The target is a PE family protein from Saccharopolyspora. Its binding site is a mostly helical surface, with nonpolar side chains along the middle and polar groups around them.

Target sequence: MTTPVPPPPPPAPGGGQTLTVNRDNVLEVRKVILSAAEQAQMKLRALQPSLIVQAPAGDEVSKTSAAVWTANLVGNPDSHYVRLLQYVDNVVDLGRQLEEAAKQYGYTDEEIVASFNLQQGQM

Starting binder, a three-helix minibinder of 69 residues: SESEELMREYERVAEEFVRSFIEAGEVSERVGREMLEIILDLGRAAYSIDSSELRVYALSDLLELLKAG

Computed backbone of the complex, before any changes:
Amino acid sequence: MTTPVPPPPPPAPGGGQTLTVNRDNVLEVRKVILSAAEQAQMKLRALQPSLIVQAPAGDEVSKTSAAVWTANLVGNPDSHYVRLLQYVDNVVDLGRQLEEAAKQYGYTDEEIVASFNLQQGQM
Amino acid sequence: SESEELMREYERVAEEFVRSFIEAGEVSERVGREMLEIILDLGRAAYSIDSSELRVYALSDLLELLKAG
């Protein structure tokens, strides 16, 4: 991350507008986000059978075409279903990383903030 | 409010993302609506965080991840 254009100067006192992320706040955010993301994973997995294209006829060509389409939907990293799964997986990973940070003692508030991809320093 | 604006943007991006699923032929409109509710429920969970400062950062992170997905 390179330096952006300097912001306007703050008032002389009280220039510290640092996010107040600490251990208790991180645990609260983790609980809410991780629970919701895990529910989203379960719901997306339950929807996967609804994505499967059913063979309209019992002949071998129809069955083969439906199987190829389904495999592309669940295996192609550019499919919108896979991209949505990746989004939800990334949210779960964020929550787990916050949990690990809270457990390790000795992580600073700055390191915890960085795990939110918040790399804008107040300095 | 900043968190309200972020929630509206999250909703807009989610709707556009699901619309592209339907246009690509990957899902029906019915399944697409169910997917949209899943995405929106996650944003609503972040919007329910008690601290307005943490709401803004949680929604911002979710929005950036959704745009990257």

All structures and effects on binding described here are computed predictions, not measurements. Each candidate is made from the incumbent, the best design so far, and compared with it. Mutations carry forward only when a candidate becomes the incumbent.

## Candidate 1

Binder Y10 hydrogen-bonds to target Y87, M35 sits among target L47, L51, Y81 and L84, and I38 meets target A40, K43 and L44. What follows from Y to F at position 10, M to H at position 35 and I to Y at position 38?

Predicted affinity is far lower, and the binder cannot be placed reliably. The missing hydroxyl, a polar ring in a greasy patch or extra bulk could each be responsible.

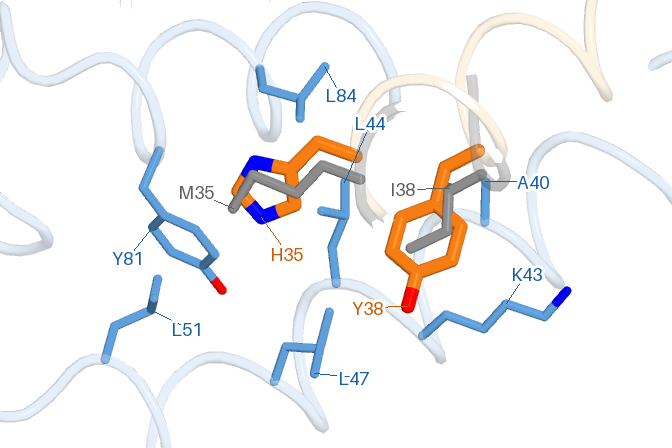
M to H at position 35 and I to Y at position 38, with old side chains gray, new ones orange and target residues, including L44, L47 and L84, blue. Throughout, dashed lines are the polar contacts of just the one model drawn; the discussion ignores those that don't recur across predictions.

## Candidate 2

In the binder's third helix, L65 lies against target Y87, N90 and V91. How does L to Y at position 65 fare?

Predicted binding is about unchanged. Tyrosine keeps the same neighbors, so its ring probably substitutes for leucine's nonpolar surface.

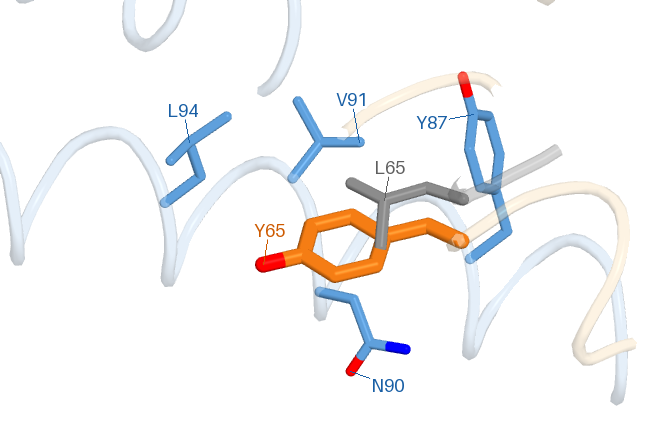
L to Y at position 65, beside target Y87, N90 and V91.

## Candidate 3

Binder L42, in the second helix, touches target A36, A37, Y87 and V91. Does L to I at position 42 matter?

The mutation is computed to be neutral. Isoleucine meets target A36 and A40, apparently a comparable nonpolar fit.

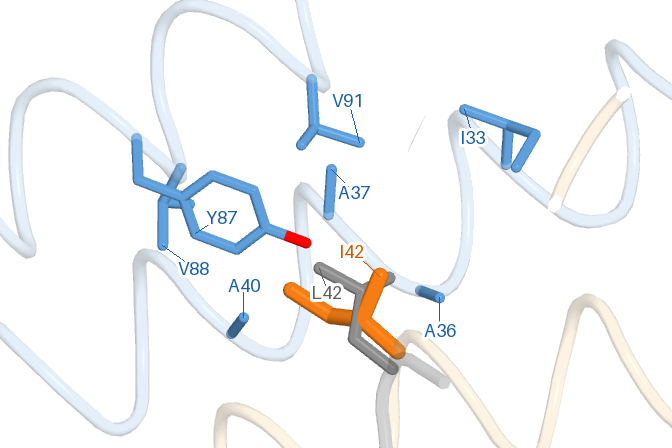
L to I at position 42, near target A36, A40 and Y87.

## Candidate 4

From a binder loop, E26 contacts target L73 and S79 and hydrogen-bonds to the backbone and side chain of target H80. What does E to H at position 26 do?

It is predicted to weaken binding, and no dependable complex emerges. Histidine itself may sit poorly beside target H80, but the cause is uncertain.

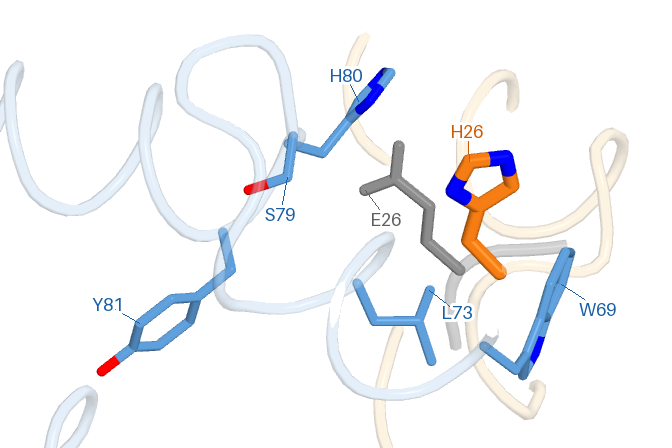
E to H at position 26, with target L73, S79 and H80.

## Candidate 5

I to V at position 38 shortens a second-helix side chain resting on target A40, K43 and L44. What is the effect?

Predicted affinity holds steady. Valine reaches the same residues, suggesting that the extra carbon is dispensable.

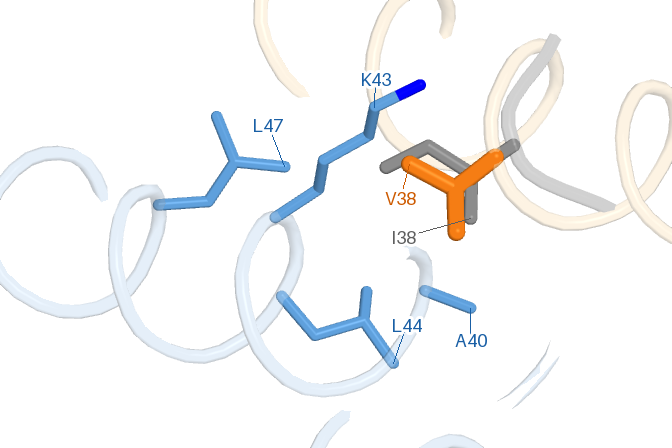
I to V at position 38, facing target A40, K43 and L44.

## Candidate 6

Binder A45, also in the second helix, only grazes target V32 and A36. What about A to L at position 45?

This candidate is expected to be a weaker binder, with no trustworthy placement on the target. The gap is probably too narrow for leucine.

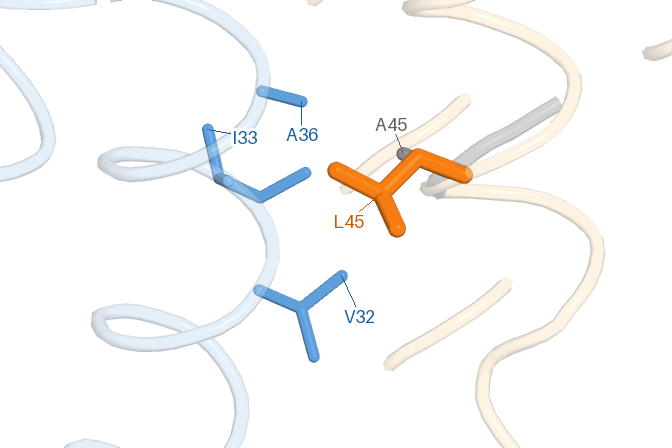
A to L at position 45, overlaid on the earlier pose near target V32, I33 and A36.

## Candidate 7

In the binder's first helix, F21 presses against target H80 and L84. What happens with F to A at position 21?

The modelled interface improves greatly, and this candidate becomes the incumbent. Alanine still touches target H80, and binder S20 and M35 now nestle against that histidine too, although M35 leaves target Y81. The phenyl ring may have obstructed a closer fit.

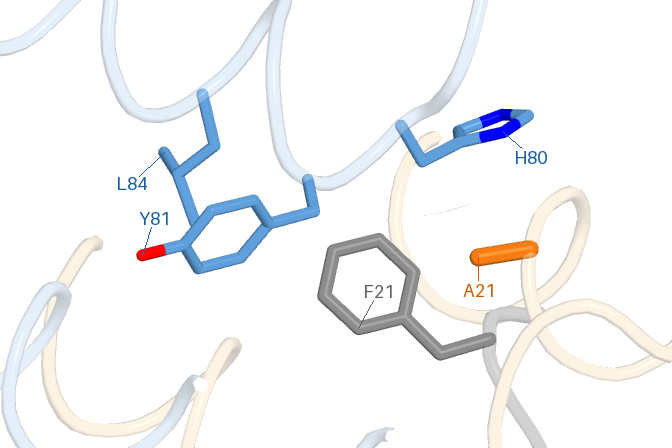
F to A at position 21, beside target H80, Y81 and L84.

## Candidate 8

The incumbent's L54, early in the third helix, contacts target V21 and V29. How does G in its place, L to G at position 54, compare?

Predicted affinity is higher, so the mutation is kept. Glycine makes no lasting contact, but the binder shifts, bringing its I49 onto target I33 and its V56 onto target V29. Removing the side chain may let this end settle better.

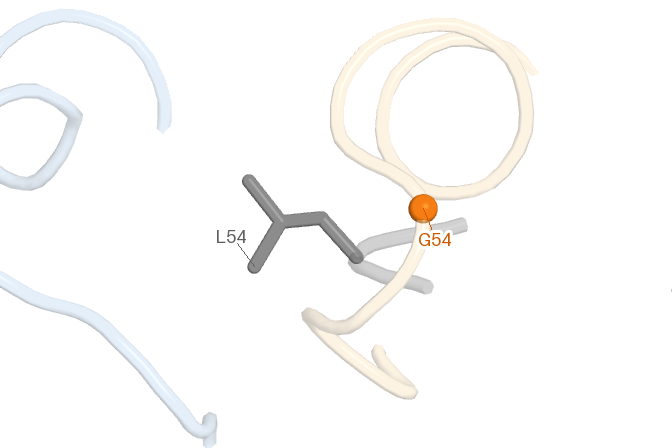
L to G at position 54, with the old binder overlaid on the new pose.

## Candidate 9

Binder E26 hydrogen-bonds to target H80, L42 lies between target A36, A37, Y87 and V91, and E64 touches target Q17. What comes of E to H at position 26, L to A at position 42 and E to D at position 64?

The combination is computed to be strongly unfavorable, leaving no credible bound arrangement. Histidine was already unfavorable alone, and alanine may leave a cavity, but their shares cannot be separated.

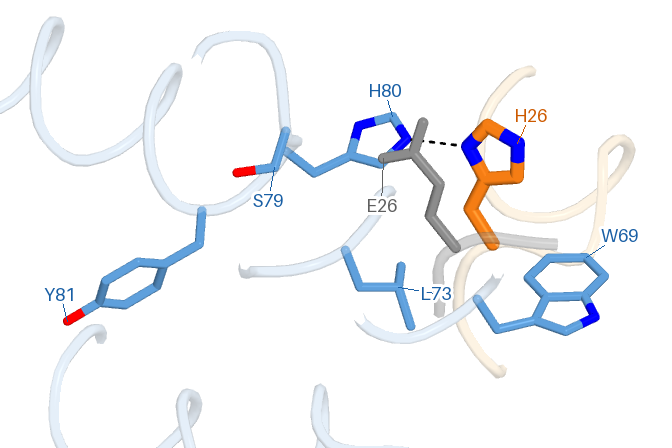
E to H at position 26, near target L73, S79 and H80.

## Candidate 10

Near the binder's C terminus, L66 leans on target Y87. What does L to S at position 66 bring?

The modelled interface deteriorates. Serine merely brushes target R83, and the binder moves, parting its V56 from target V29 and its L65 from target V91. Leucine against the aromatic ring probably steadies the third helix.

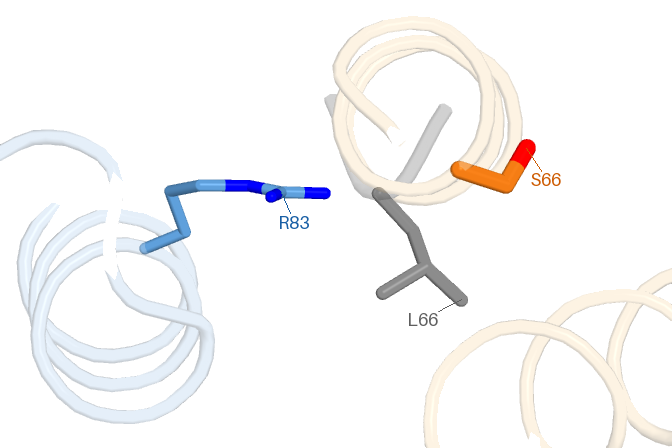
L to S at position 66, near target R83, with the old binder overlaid on the new pose.

## Candidate 11

Binder A58, midway along the third helix, has only marginal contact with target L19 and I33. How does A to Y at position 58 turn out?

Predicted affinity is lower. Tyrosine reaches target L19 and V29, while binder V56 loses its hold on V29. The ring seems to displace existing packing.

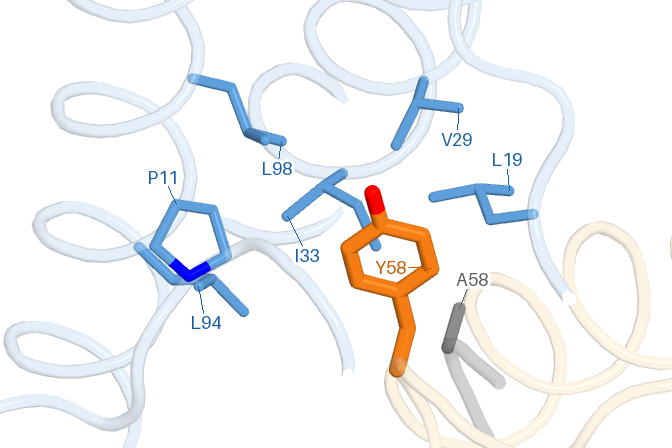
A to Y at position 58, among target L19, V29 and I33.

## Candidate 12

Binder loop residue D50 has no stable partner, third-helix Y57 skims target T20, and terminal G69 makes a backbone hydrogen bond to target R83. What results from D to K at position 50, Y to F at position 57 and G to A at position 69?

Together they are predicted to strengthen binding, and all are carried forward. F57 nestles among target V21, V29, L94 and L98, K50 makes a backbone hydrogen bond to target E28, and A69 keeps the bond to target R83. Binder S51 and E53 gain hydrogen bonds to target N25 and N22 respectively. Binder A58 replaces I49 against target I33, and binder V56 leaves target V29. Losing the hydroxyl plausibly lets the ring enter a nonpolar pocket, though no mutation was tested alone.

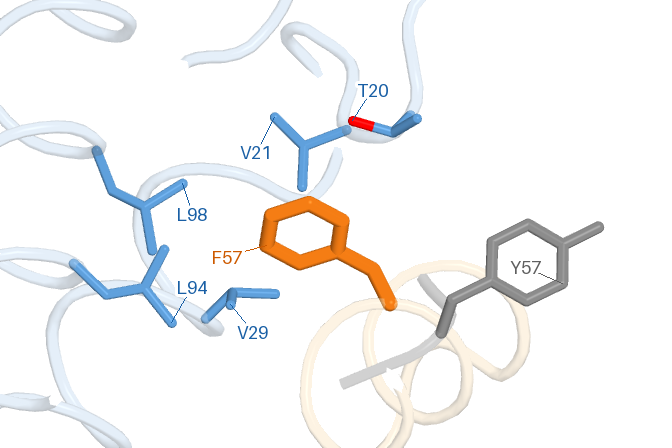
Y to F at position 57, with target V21, V29, L94 and L98.

## Candidate 13

In this incumbent, L42 still touches target A36, A37, Y87 and V91. What does L to I at position 42 do here?

Expected binding is again similar. Isoleucine contacts target A40, and binder A58 loses target I33. The reduced packing does not explain the tie.

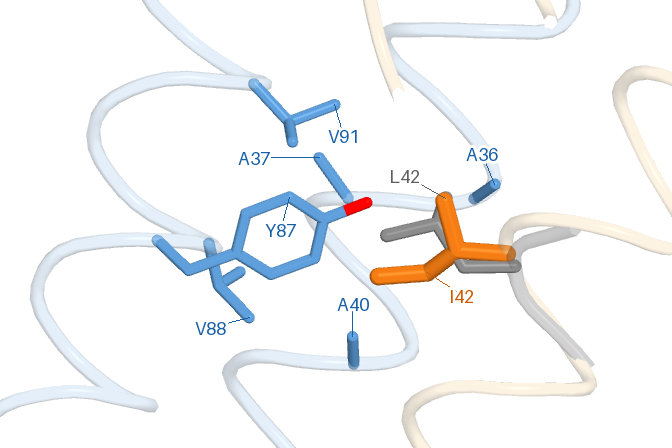
L to I at position 42, beside target A36, A40 and V91.

## Candidate 14

Binder Y10 hydrogen-bonds to target Y87, second-helix V31 meets target L47 and S50, and L42 fills the space by target A36 and V91. What about Y to M at position 10, V to Y at position 31 and L to W at position 42?

This is expected to be a far weaker binder. M10 hardly reaches target Y87, Y31 meets target L47 and L51, and W42 contacts target A36, A37, A40, V88 and V91. The binder shifts, losing its hydrogen bonds to target N22 and N25. Tryptophan may wedge the surfaces apart, but the other mutations could contribute.

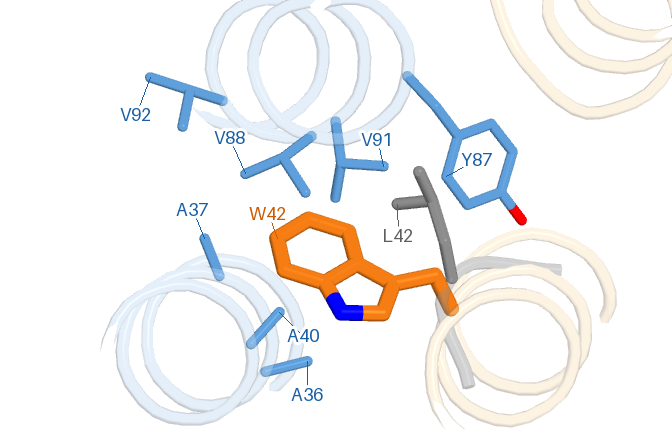
L to W at position 42, near target A36, V88 and V91, with the old binder overlaid on the new pose.

## Candidate 15

E to W at position 26 replaces the loop glutamate hydrogen-bonded to target H80. What is the outcome?

Predicted affinity scarcely moves. Tryptophan spreads over target N72, L73, D78, S79 and H80, while binder S20 loses its packing against H80. Broader contact may offset the lost hydrogen bonds.

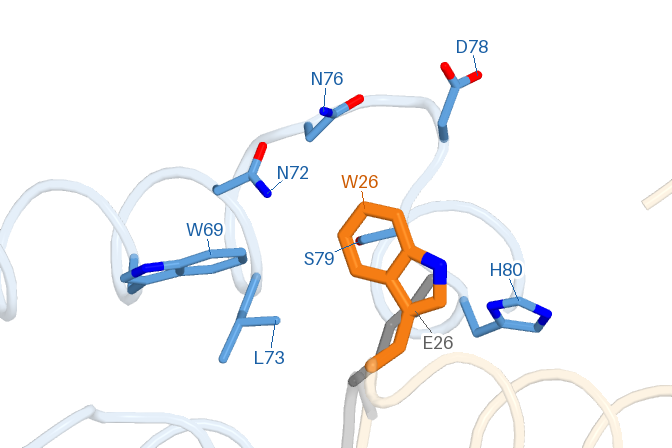
E to W at position 26, with target N72, L73 and H80.

## Candidate 16

Binder L65 still rests on target Y87, N90 and V91. How does L to M at position 65 compare?

The modelled interface is about as good. Methionine keeps those partners and adds target L94, suggesting room for various large, mostly nonpolar side chains.

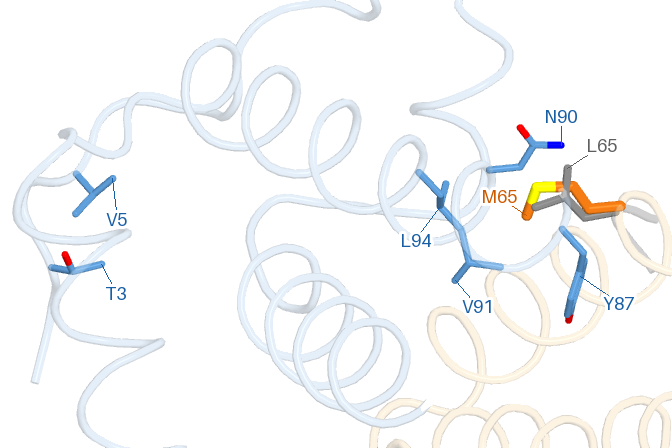
L to M at position 65, facing target Y87, N90, V91 and L94.

## Candidate 17

E to D at position 26 shortens the acidic side chain touching target L73, S79 and H80. Does length matter?

The mutation is computed to make little difference. Aspartate loses target S79, and binder S20 packs less against target H80, while binder K50 reaches target M123. Keeping the contact with target L73 and the hydrogen bonds to H80 probably suffices.

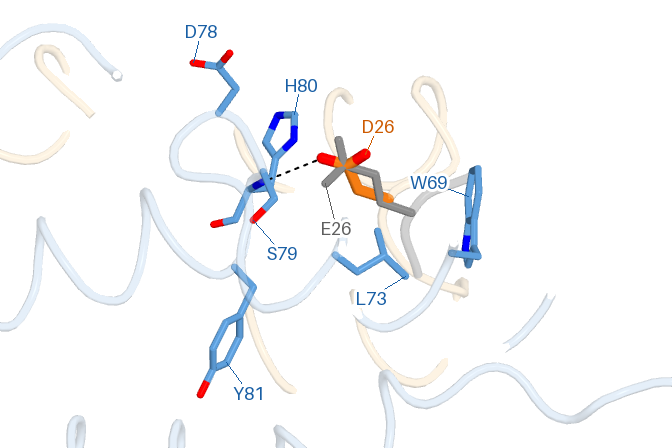
E to D at position 26, beside target L73, S79 and H80.

## What the target wants

The best design is candidate 12, whose predicted affinity is far higher than that of the start: SESEELMREYERVAEEFVRSAIEAGEVSERVGREMLEIILDLGRAAYSIKSSEGRVFALSDLLELLKAA

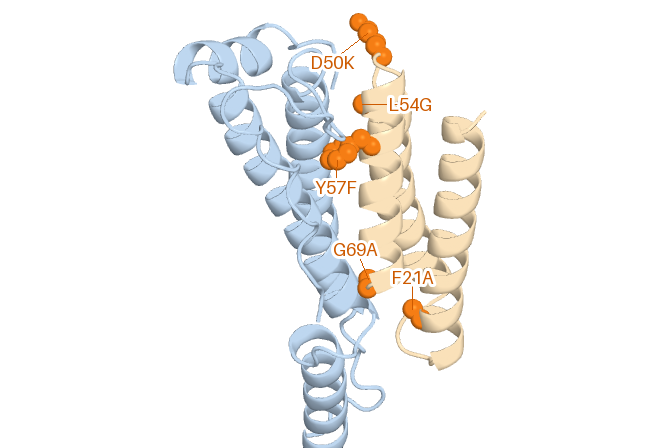
The final complex, with the target pale blue, the binder pale orange and side chains that differ from the start as orange spheres.

The predictions favor a long nonpolar face: binder F17, M35 and I39 around target L84, I38 by target L44, L42 and L62 by target V91, and L65 and L66 on target Y87. They also favor the combination of binder K50, F57 and A69, with the phenyl ring between target V29 and L98. Polar contacts border this face, including binder Y10 with target Y87, binder E26 with target H80, and a salt bridge from binder D41 to target K43.

In the models, the binder tolerates valine at 38, isoleucine at 42, tyrosine or methionine at 65, and aspartate or tryptophan at 26. The predictions favor small side chains at 21, 45, 54 and 58, and argue against bulk at those positions, histidine at 26 and serine at 66.